A minibinder against 5-carboxymethyl-2-hydroxymuconate delta-isomerase

The surface this binder covers on 5-carboxymethyl-2-hydroxymuconate delta-isomerase, from Hyphomicrobiales, consists of helices and their adjoining loops, where small and nonpolar residues lie among charged ones. The 66-residue binder meets it with its first helix, its loops and part of its second helix.

Target sequence: MPHIIIDYSRGAGEHVAIDRLTLTVHRCVRDGGLVKPSAVRTLAREATYSCVGDEHVDNHFIQIIVRMAPGRTAETKQKLLTAVLEAARAIAAPALEGGRLGLRADLYESDPDFAVQAIAFV

Starting binder: GFELTPEERAVYRRAVAEYIEAGMRELREDIALARQGRPIDSELADWSLEELEEALAELERRARER

The predicted pose of the binder on its target:
């Protein structure tokens, strides 16, 4: 861990380069020195069905969920989230300027006593 | 493609710099614990002292480049 999940509304990929967003967010979390780089895993998933706000057909939403182990200070977690949001904003700026995109980053701490894994990277 | 205004670039650079600075502070604390033989309360708990020191050196290098 950390694991990063990027959920985005149906069709948001027409307005935001999701591949670049995923890579930039992944690198932001990986390169901050507080996590094992090999443990950072980032997935981007398009919602099959989505509704955003007043349901205008052009409304979109991108949610970036950072899950990490506990043990870091509140200040550091807040700075991580700000850096993640700004990295994502850098990719999504044209869509944000269009006024039809919400962009959010959240952090959740995972209890290591309730996580198991099998890792076989070469 | 995307474009940032000069103000947006400054906000982005500052956010990354503040995260890196916080990272260096906490990594130095992790190293201090490891040198005392004490457990690290984070994802780096199973890293050796050498791995921690390499991570700090890399982060210091990135801070100089920004």
């Amino acid at each position: 861990m950390p694991h990063i999940i990027i959920d985005y509304s149906r069709g948001a990929g027409e307005h935001v380069a999701i591949d670049r967003l995923t890579l930039t967010v992944h690198r932001c979390v990986r390169d901050g020195g507080l996590v094992k780089p090999s443990a950072v895993r980032t997935l981007a998933r398009e919602a099959t069905y989505s509704c955003v706000g007043d349901e205008h057909v052009d409304n979109h939403f991108i949610q970036i969920i950072v899950r990490m182990a506990p043990g870091r200070t509140a200040e550091t977690k807040q700075k991580l989230l700000t850096a993640v949001l700004e990295a994502a904003r850098a990719i999504a700026a044209p869509a944000l300027e269009g006024g039809r995109l919400g962009l959010r980053a959240d952090l959740y701490e995972s209890d290591p006593d309730f996580a198991v894994q099998a890792i076989a990277f070469v | 493609g995307f474009e940032l205004t000069p103000e947006e670039r400054a906000v982005y650079r500052r956010a990354v710099a503040e995260y890196i600075e916080a990272g260096m502070r906490e990594l130095r604390e992790d190293i201090a614990l490891a040198r005392q033989g004490r457990p690290i309360d984070s994802e780096l708990a199973d890293w050796s002292l050498e791995e921690l020191e390499e991570a700090l050196a890399e982060l210091e290098r990135r801070a100089r480049e920004r």

None of these binders has been made or assayed, so all structures and outcomes are computed. Names such as K79 always denote target residues, while binder residues are given by position. Each candidate modifies the working design, the best one so far.

Candidate 1 changes F to L at position 2 and S to N at position 42, both in loops. The phenylalanine rests on A90, I91 and P94; the serine grazes P70 and R72. The variant's predicted grip is far tighter than before. The leucine has no steady partner, but the asparagine lies against G71 and R72, and the tyrosine at position 19 gains hydrogen bonds to the backbone of C28 and V29. These gains plausibly outweigh the lost aromatic packing. Both substitutions are kept.

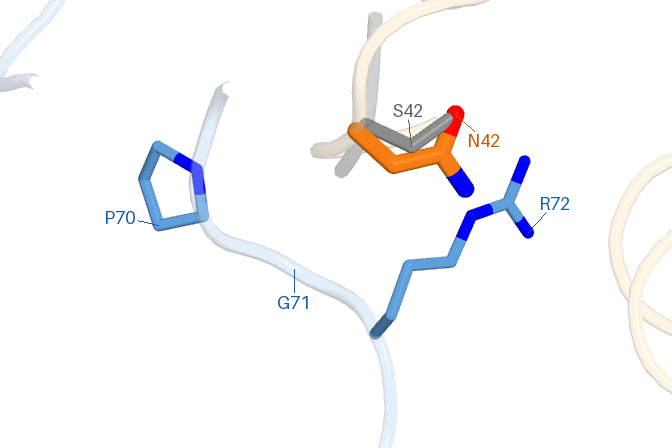
S to N at position 42 beside P70, G71 and R72, with the old side chain gray, the new one orange and target residues blue. Only one of the repeated predictions is pictured each time, with dashes for its possible hydrogen bonds; some don't hold up in repeat predictions, and the text doesn't count them.

Candidate 2 changes I to T at position 20, a first-helix site without steady contact, and E to W at loop position 43, which touches M1 and V35 and hydrogen-bonds to the A69 backbone. With these swapped in, the binder is predicted to end up much weaker. The tryptophan contacts L34, V35, A69 and R72 and bonds to the P70 backbone. The binder shifts, perhaps to accommodate the bulky ring.

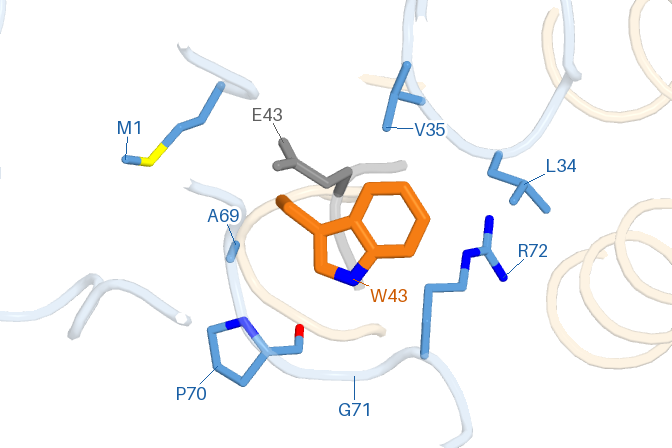
E to W at position 43, with M1, L34, V35, A69, P70 and R72.

Candidate 3 changes E to K at position 8 and E to I at position 26, both in the first helix. The former glutamate pairs with R89 and lies near E97; the latter pairs with R72 and hydrogen-bonds to T73 and T76. The variant is expected to lose much affinity. No reliable bound arrangement emerges, possibly because neither replacement can sustain the original salt bridge.

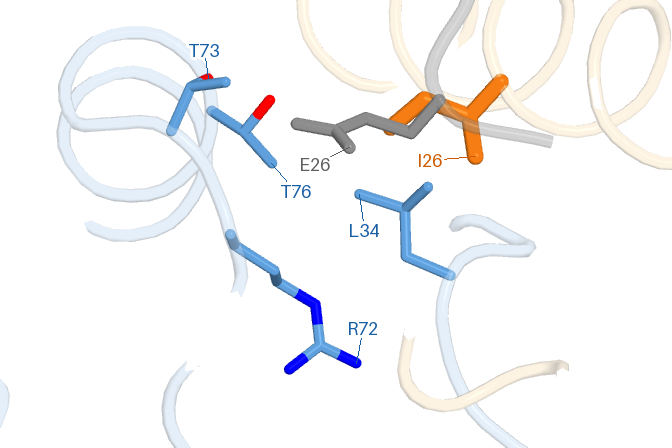
E to I at position 26, with L34, R72, T73 and T76.

Candidate 4 changes A to N at position 15 and G to L at position 23 on the same helix. The alanine touches T82 and E86; the glycine skims G32 and L34. The modelled grip is far looser. The asparagine meets A83 and E86, the leucine meets R72 and T76, and the binder moves, suggesting little room for larger side chains here.

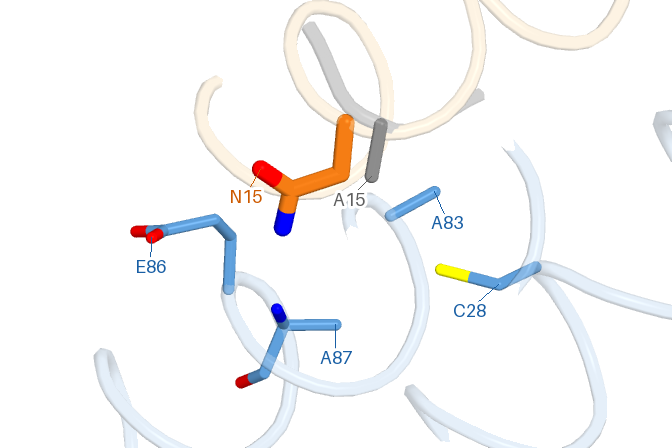
A to N at position 15 near C28, A83, E86 and A87, with the old binder overlaid on the new pose.

Candidate 5 changes Y to R at position 19 and R to I at position 62. The first-helix tyrosine nestles among C28, G32, L34, K79, L80 and A83; the second-helix arginine pairs with D31. The prediction is a much weaker binder, with no dependable placement. Putting charge into a largely nonpolar pocket and removing a salt bridge could both contribute.

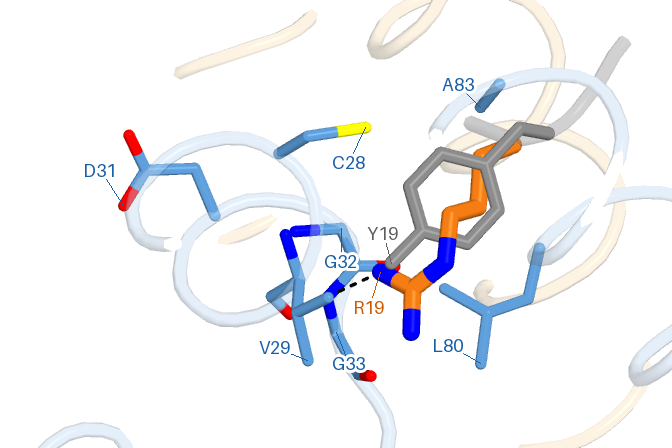
Y to R at position 19, with C28, V29, G32, L80 and A83.

Candidate 6 changes E to Q at position 18, the first helix's salt-bridge partner for K79, and L to N at position 59, where the second helix covers G32. Computed affinity falls sharply. The glutamine touches K79 without pairing charges, the asparagine bonds to the G32 backbone, and position 19 loses C28. The new hydrogen bond apparently cannot offset these losses.

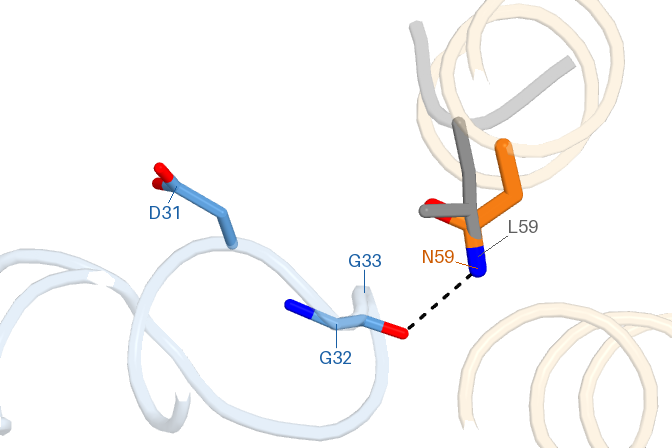
L to N at position 59, with D31, G32 and G33.

Candidate 7 changes D to E at position 41 and L to F at position 44. In this loop, the aspartate brushes P70 and G71, and the leucine lies against L34, V35 and K36. The predicted hold is much looser. Both replacements keep those neighbours, but position 19 loses its bonds to C28 and V29, so added loop bulk may unsettle the helix.

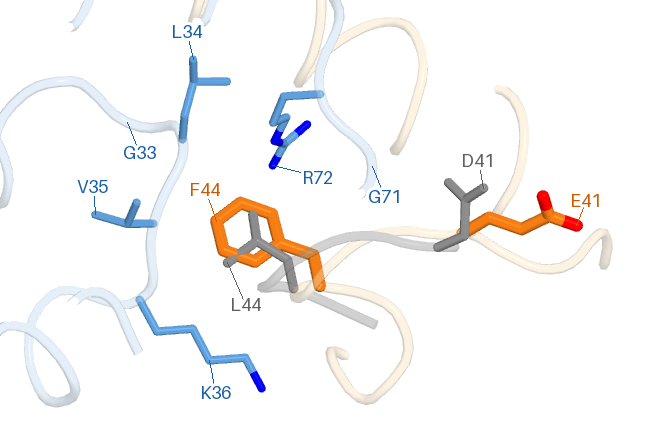
L to F at position 44 and D to E at position 41, with L34, V35, K36, G71 and R72.

Candidate 8 changes Y to R at position 12 and A to N at position 22, both in the first helix. The tyrosine contacts E86 and A87, and the alanine T76. The binder comes out stronger in the prediction. The arginine lies along E86 and A90, where its charge may suit the nearby acid, while the asparagine hydrogen-bonds to T76 and touches K79. Either could help, and both enter the working design.

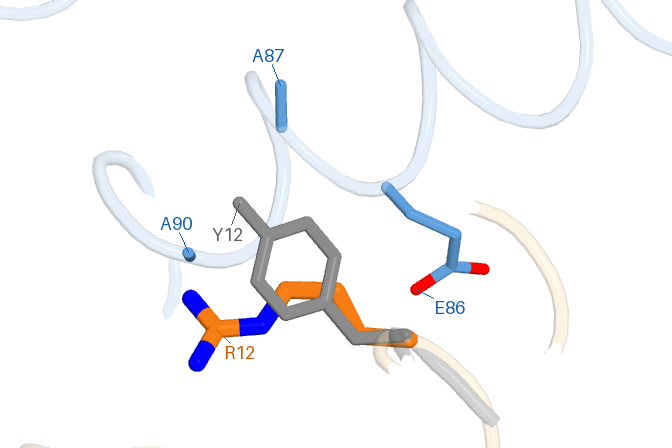
Y to R at position 12, with E86, A87 and A90.

Candidate 9 changes Y to M at position 19 and E to A at position 26. The tyrosine bonds to C28 within its pocket; the glutamate engages L34, R72 and T76. The variant is expected to lose affinity. Methionine retains contact with C28 and G32 but not L80 or A83, and alanine scarcely reaches the target. Lost packing and polar bonds probably both matter.

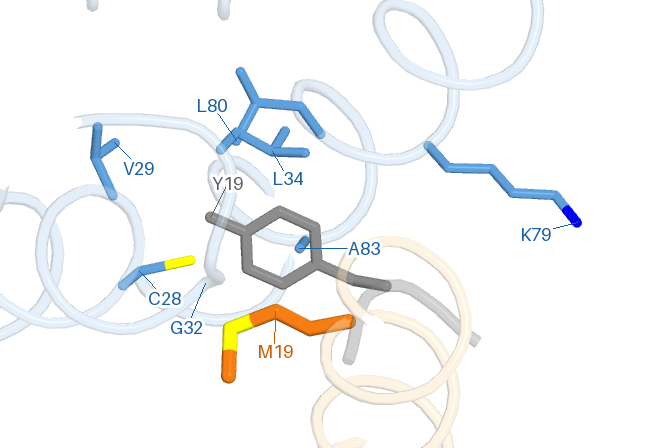
Y to M at position 19, with C28, G32, L80 and A83.

Candidate 10 changes Y to E at position 19, in the pocket by C28, and W to Y at loop position 47, which rests on K36 and P37. The computed grip is far looser, and the binder cannot be placed with confidence. Burying a carboxylate in place of a ring is a plausible cause, though the loop substitution is not separated from it.

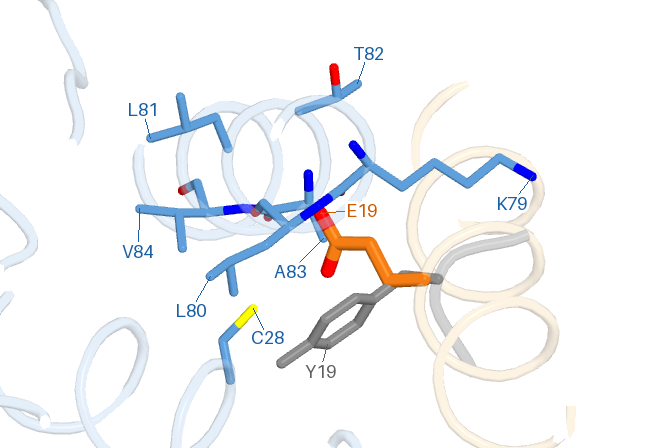
Y to E at position 19 near C28, K79, L80 and A83, with the variant overlaid on the earlier pose.

Candidate 11 changes V to T at first-helix position 11, which grazes E86, and Y to H at position 19, which contacts C28, G32, L80 and A83. These swaps leave a much weaker predicted binder. Threonine stays peripheral, and histidine keeps the backbone bond to C28 while losing its packing there. Position 27 also loses G33, but such modest changes hardly explain so large a drop.

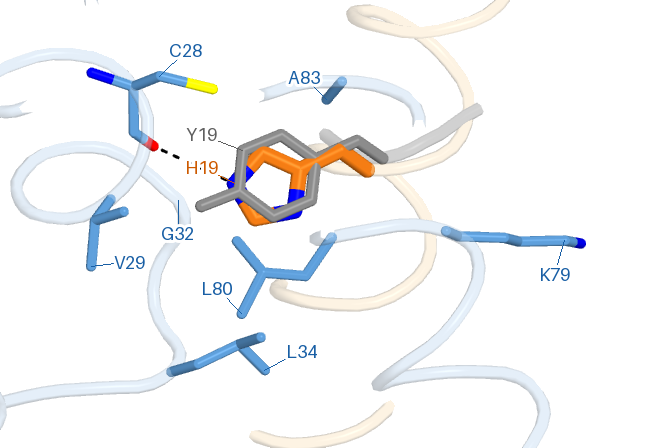
Y to H at position 19, with C28, G32, L80 and A83.

Candidate 12 changes Y to Q at position 19 and L to E at position 59, both of which touch G32. The variant is predicted to lose much affinity. No trustworthy complex results; presumably flexible polar chains are poor replacements for the ring and the leucine.

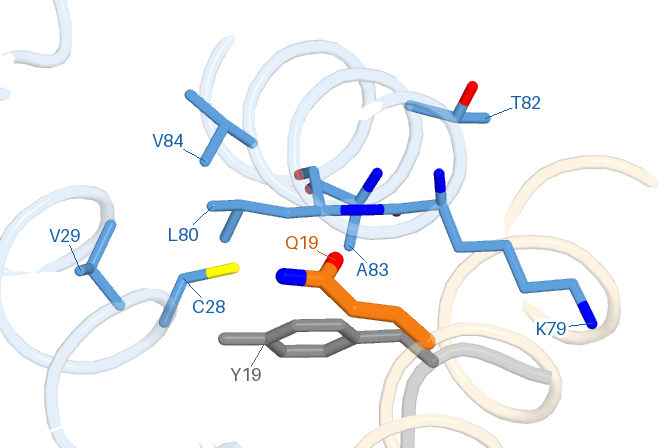
Y to Q at position 19 near C28, V29, L80 and A83, with the variant overlaid on the earlier pose.

Candidate 13 changes N to A at position 22, which engages T76 and K79, and W to Y at position 47, which covers K36 and P37. The modelled grip is tighter than before. The restored alanine sits on T76, and the new tyrosine on K36. Position 19 regains K79 and position 26 bonds to the T73 backbone, suggesting a better-seated helix. Both substitutions are kept, although their separate effects are unknown.

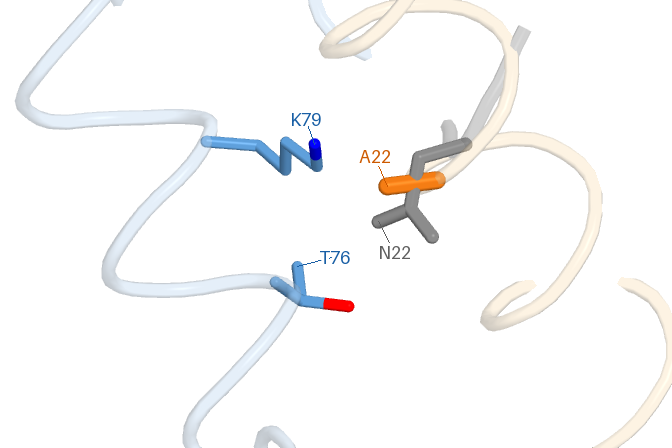
N to A at position 22, with T76 and K79.

Candidate 14 changes R to D at position 12, which lies along E86 and A90, and D to N at position 41, which brushes P70 and G71. The binder is predicted to end up weaker. The asparagine bonds to the P70 backbone and meets R72, but position 42 loses G71 and R72. The new aspartate sits near E86, probably adding repulsion.

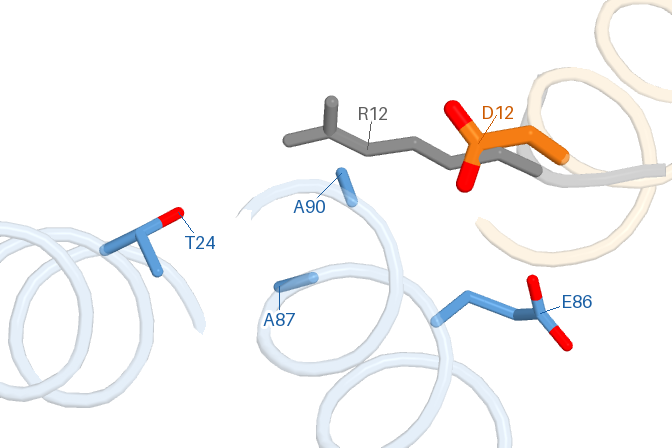
R to D at position 12, with T24, E86, A87 and A90.

Candidate 15 changes E to P at position 18, paired with K79, and E to A at position 26, bonded to R72, T73 and T76. Computed affinity falls. Proline merely touches K79, and alanine only grazes L34 and R72. Losing both salt bridges is a likely cost, and proline may also strain the helix.

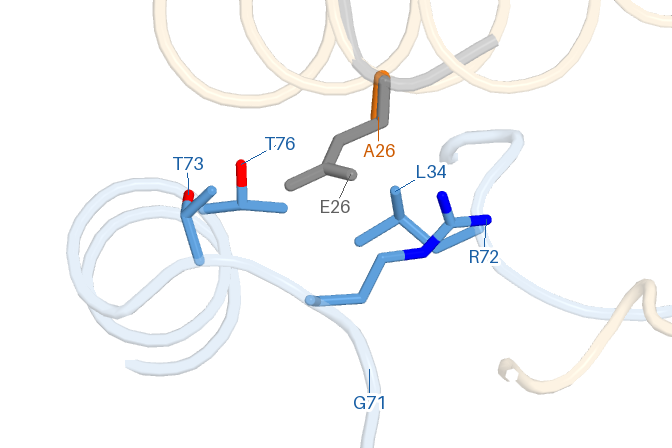
E to A at position 26, with L34, R72, T73 and T76.

Candidate 16 changes L to I at position 2, now touching P94, and E to K at position 43, which fits against M1, V35, M68 and A69. The predicted grip is far looser. The isoleucine moves to D19, R20 and L23, while the lysine hardly reaches A69 and lacks the backbone bond. Positive charge may be unwelcome near R72.

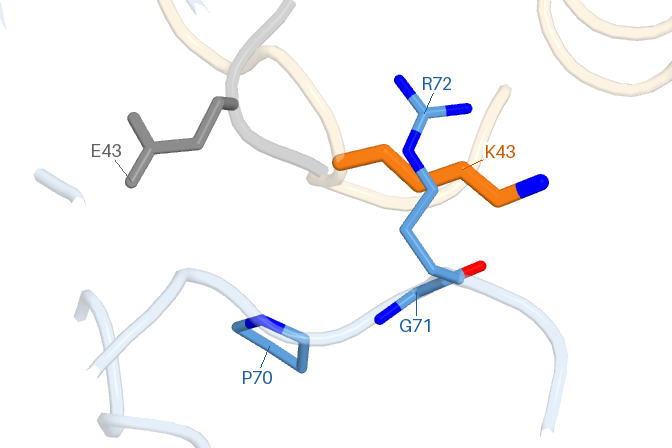
E to K at position 43 near P70, G71 and R72, with the old binder overlaid on the new pose.

Candidate 17 changes Y to E at position 19, bonded to C28 and V29, and A to E at position 63, a second-helix site without steady contact. The swap yields a much weaker predicted binder with no reliable placement. As with candidate 10, charge in the tyrosine's pocket is the likeliest cause.

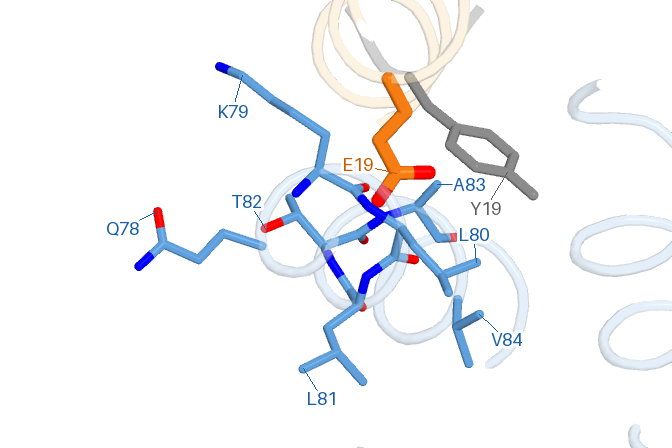
Y to E at position 19 near K79, L80 and A83, with the variant overlaid on the earlier pose.

The best design is candidate 13, with a confidently modelled interface and far better predicted binding than the start. It carries F to L at position 2, Y to R at position 12, S to N at position 42 and W to Y at position 47.

Final sequence: GLELTPEERAVRRRAVAEYIEAGMRELREDIALARQGRPIDNELADYSLEELEEALAELERRARER

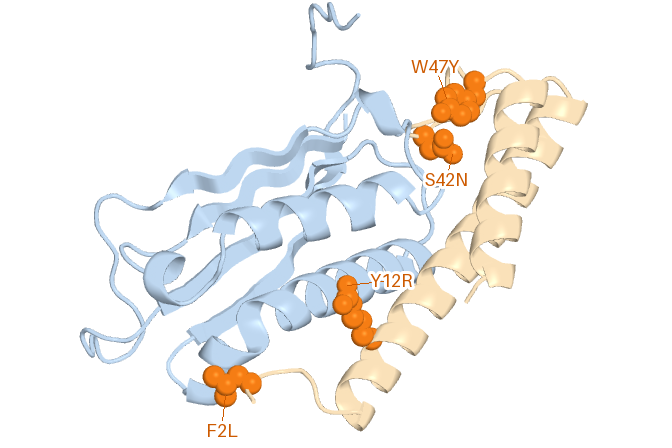
The final complex, with the target pale blue, the binder pale orange and side chains that differ from the start as orange spheres.

Because the substitutions come in pairs, single-position preferences are inferences. The predictions favor tyrosine at position 19, its ring against G32, L80 and A83 and its hydroxyl able to reach the backbone of C28 and V29. They favor glutamates at positions 18 and 26 for K79 and R72, arginines at 12 and 62 near E86 and D31, and small residues at 15, 22 and 23. Asparagine at 42, glutamate at 43 and leucines at 44 and 59 suit the target's loops. The predictions disfavor every replacement tried at position 19, nonpolar residues at 26, an acid facing E86, lysine at 43 and bulky rings at 43 or 44.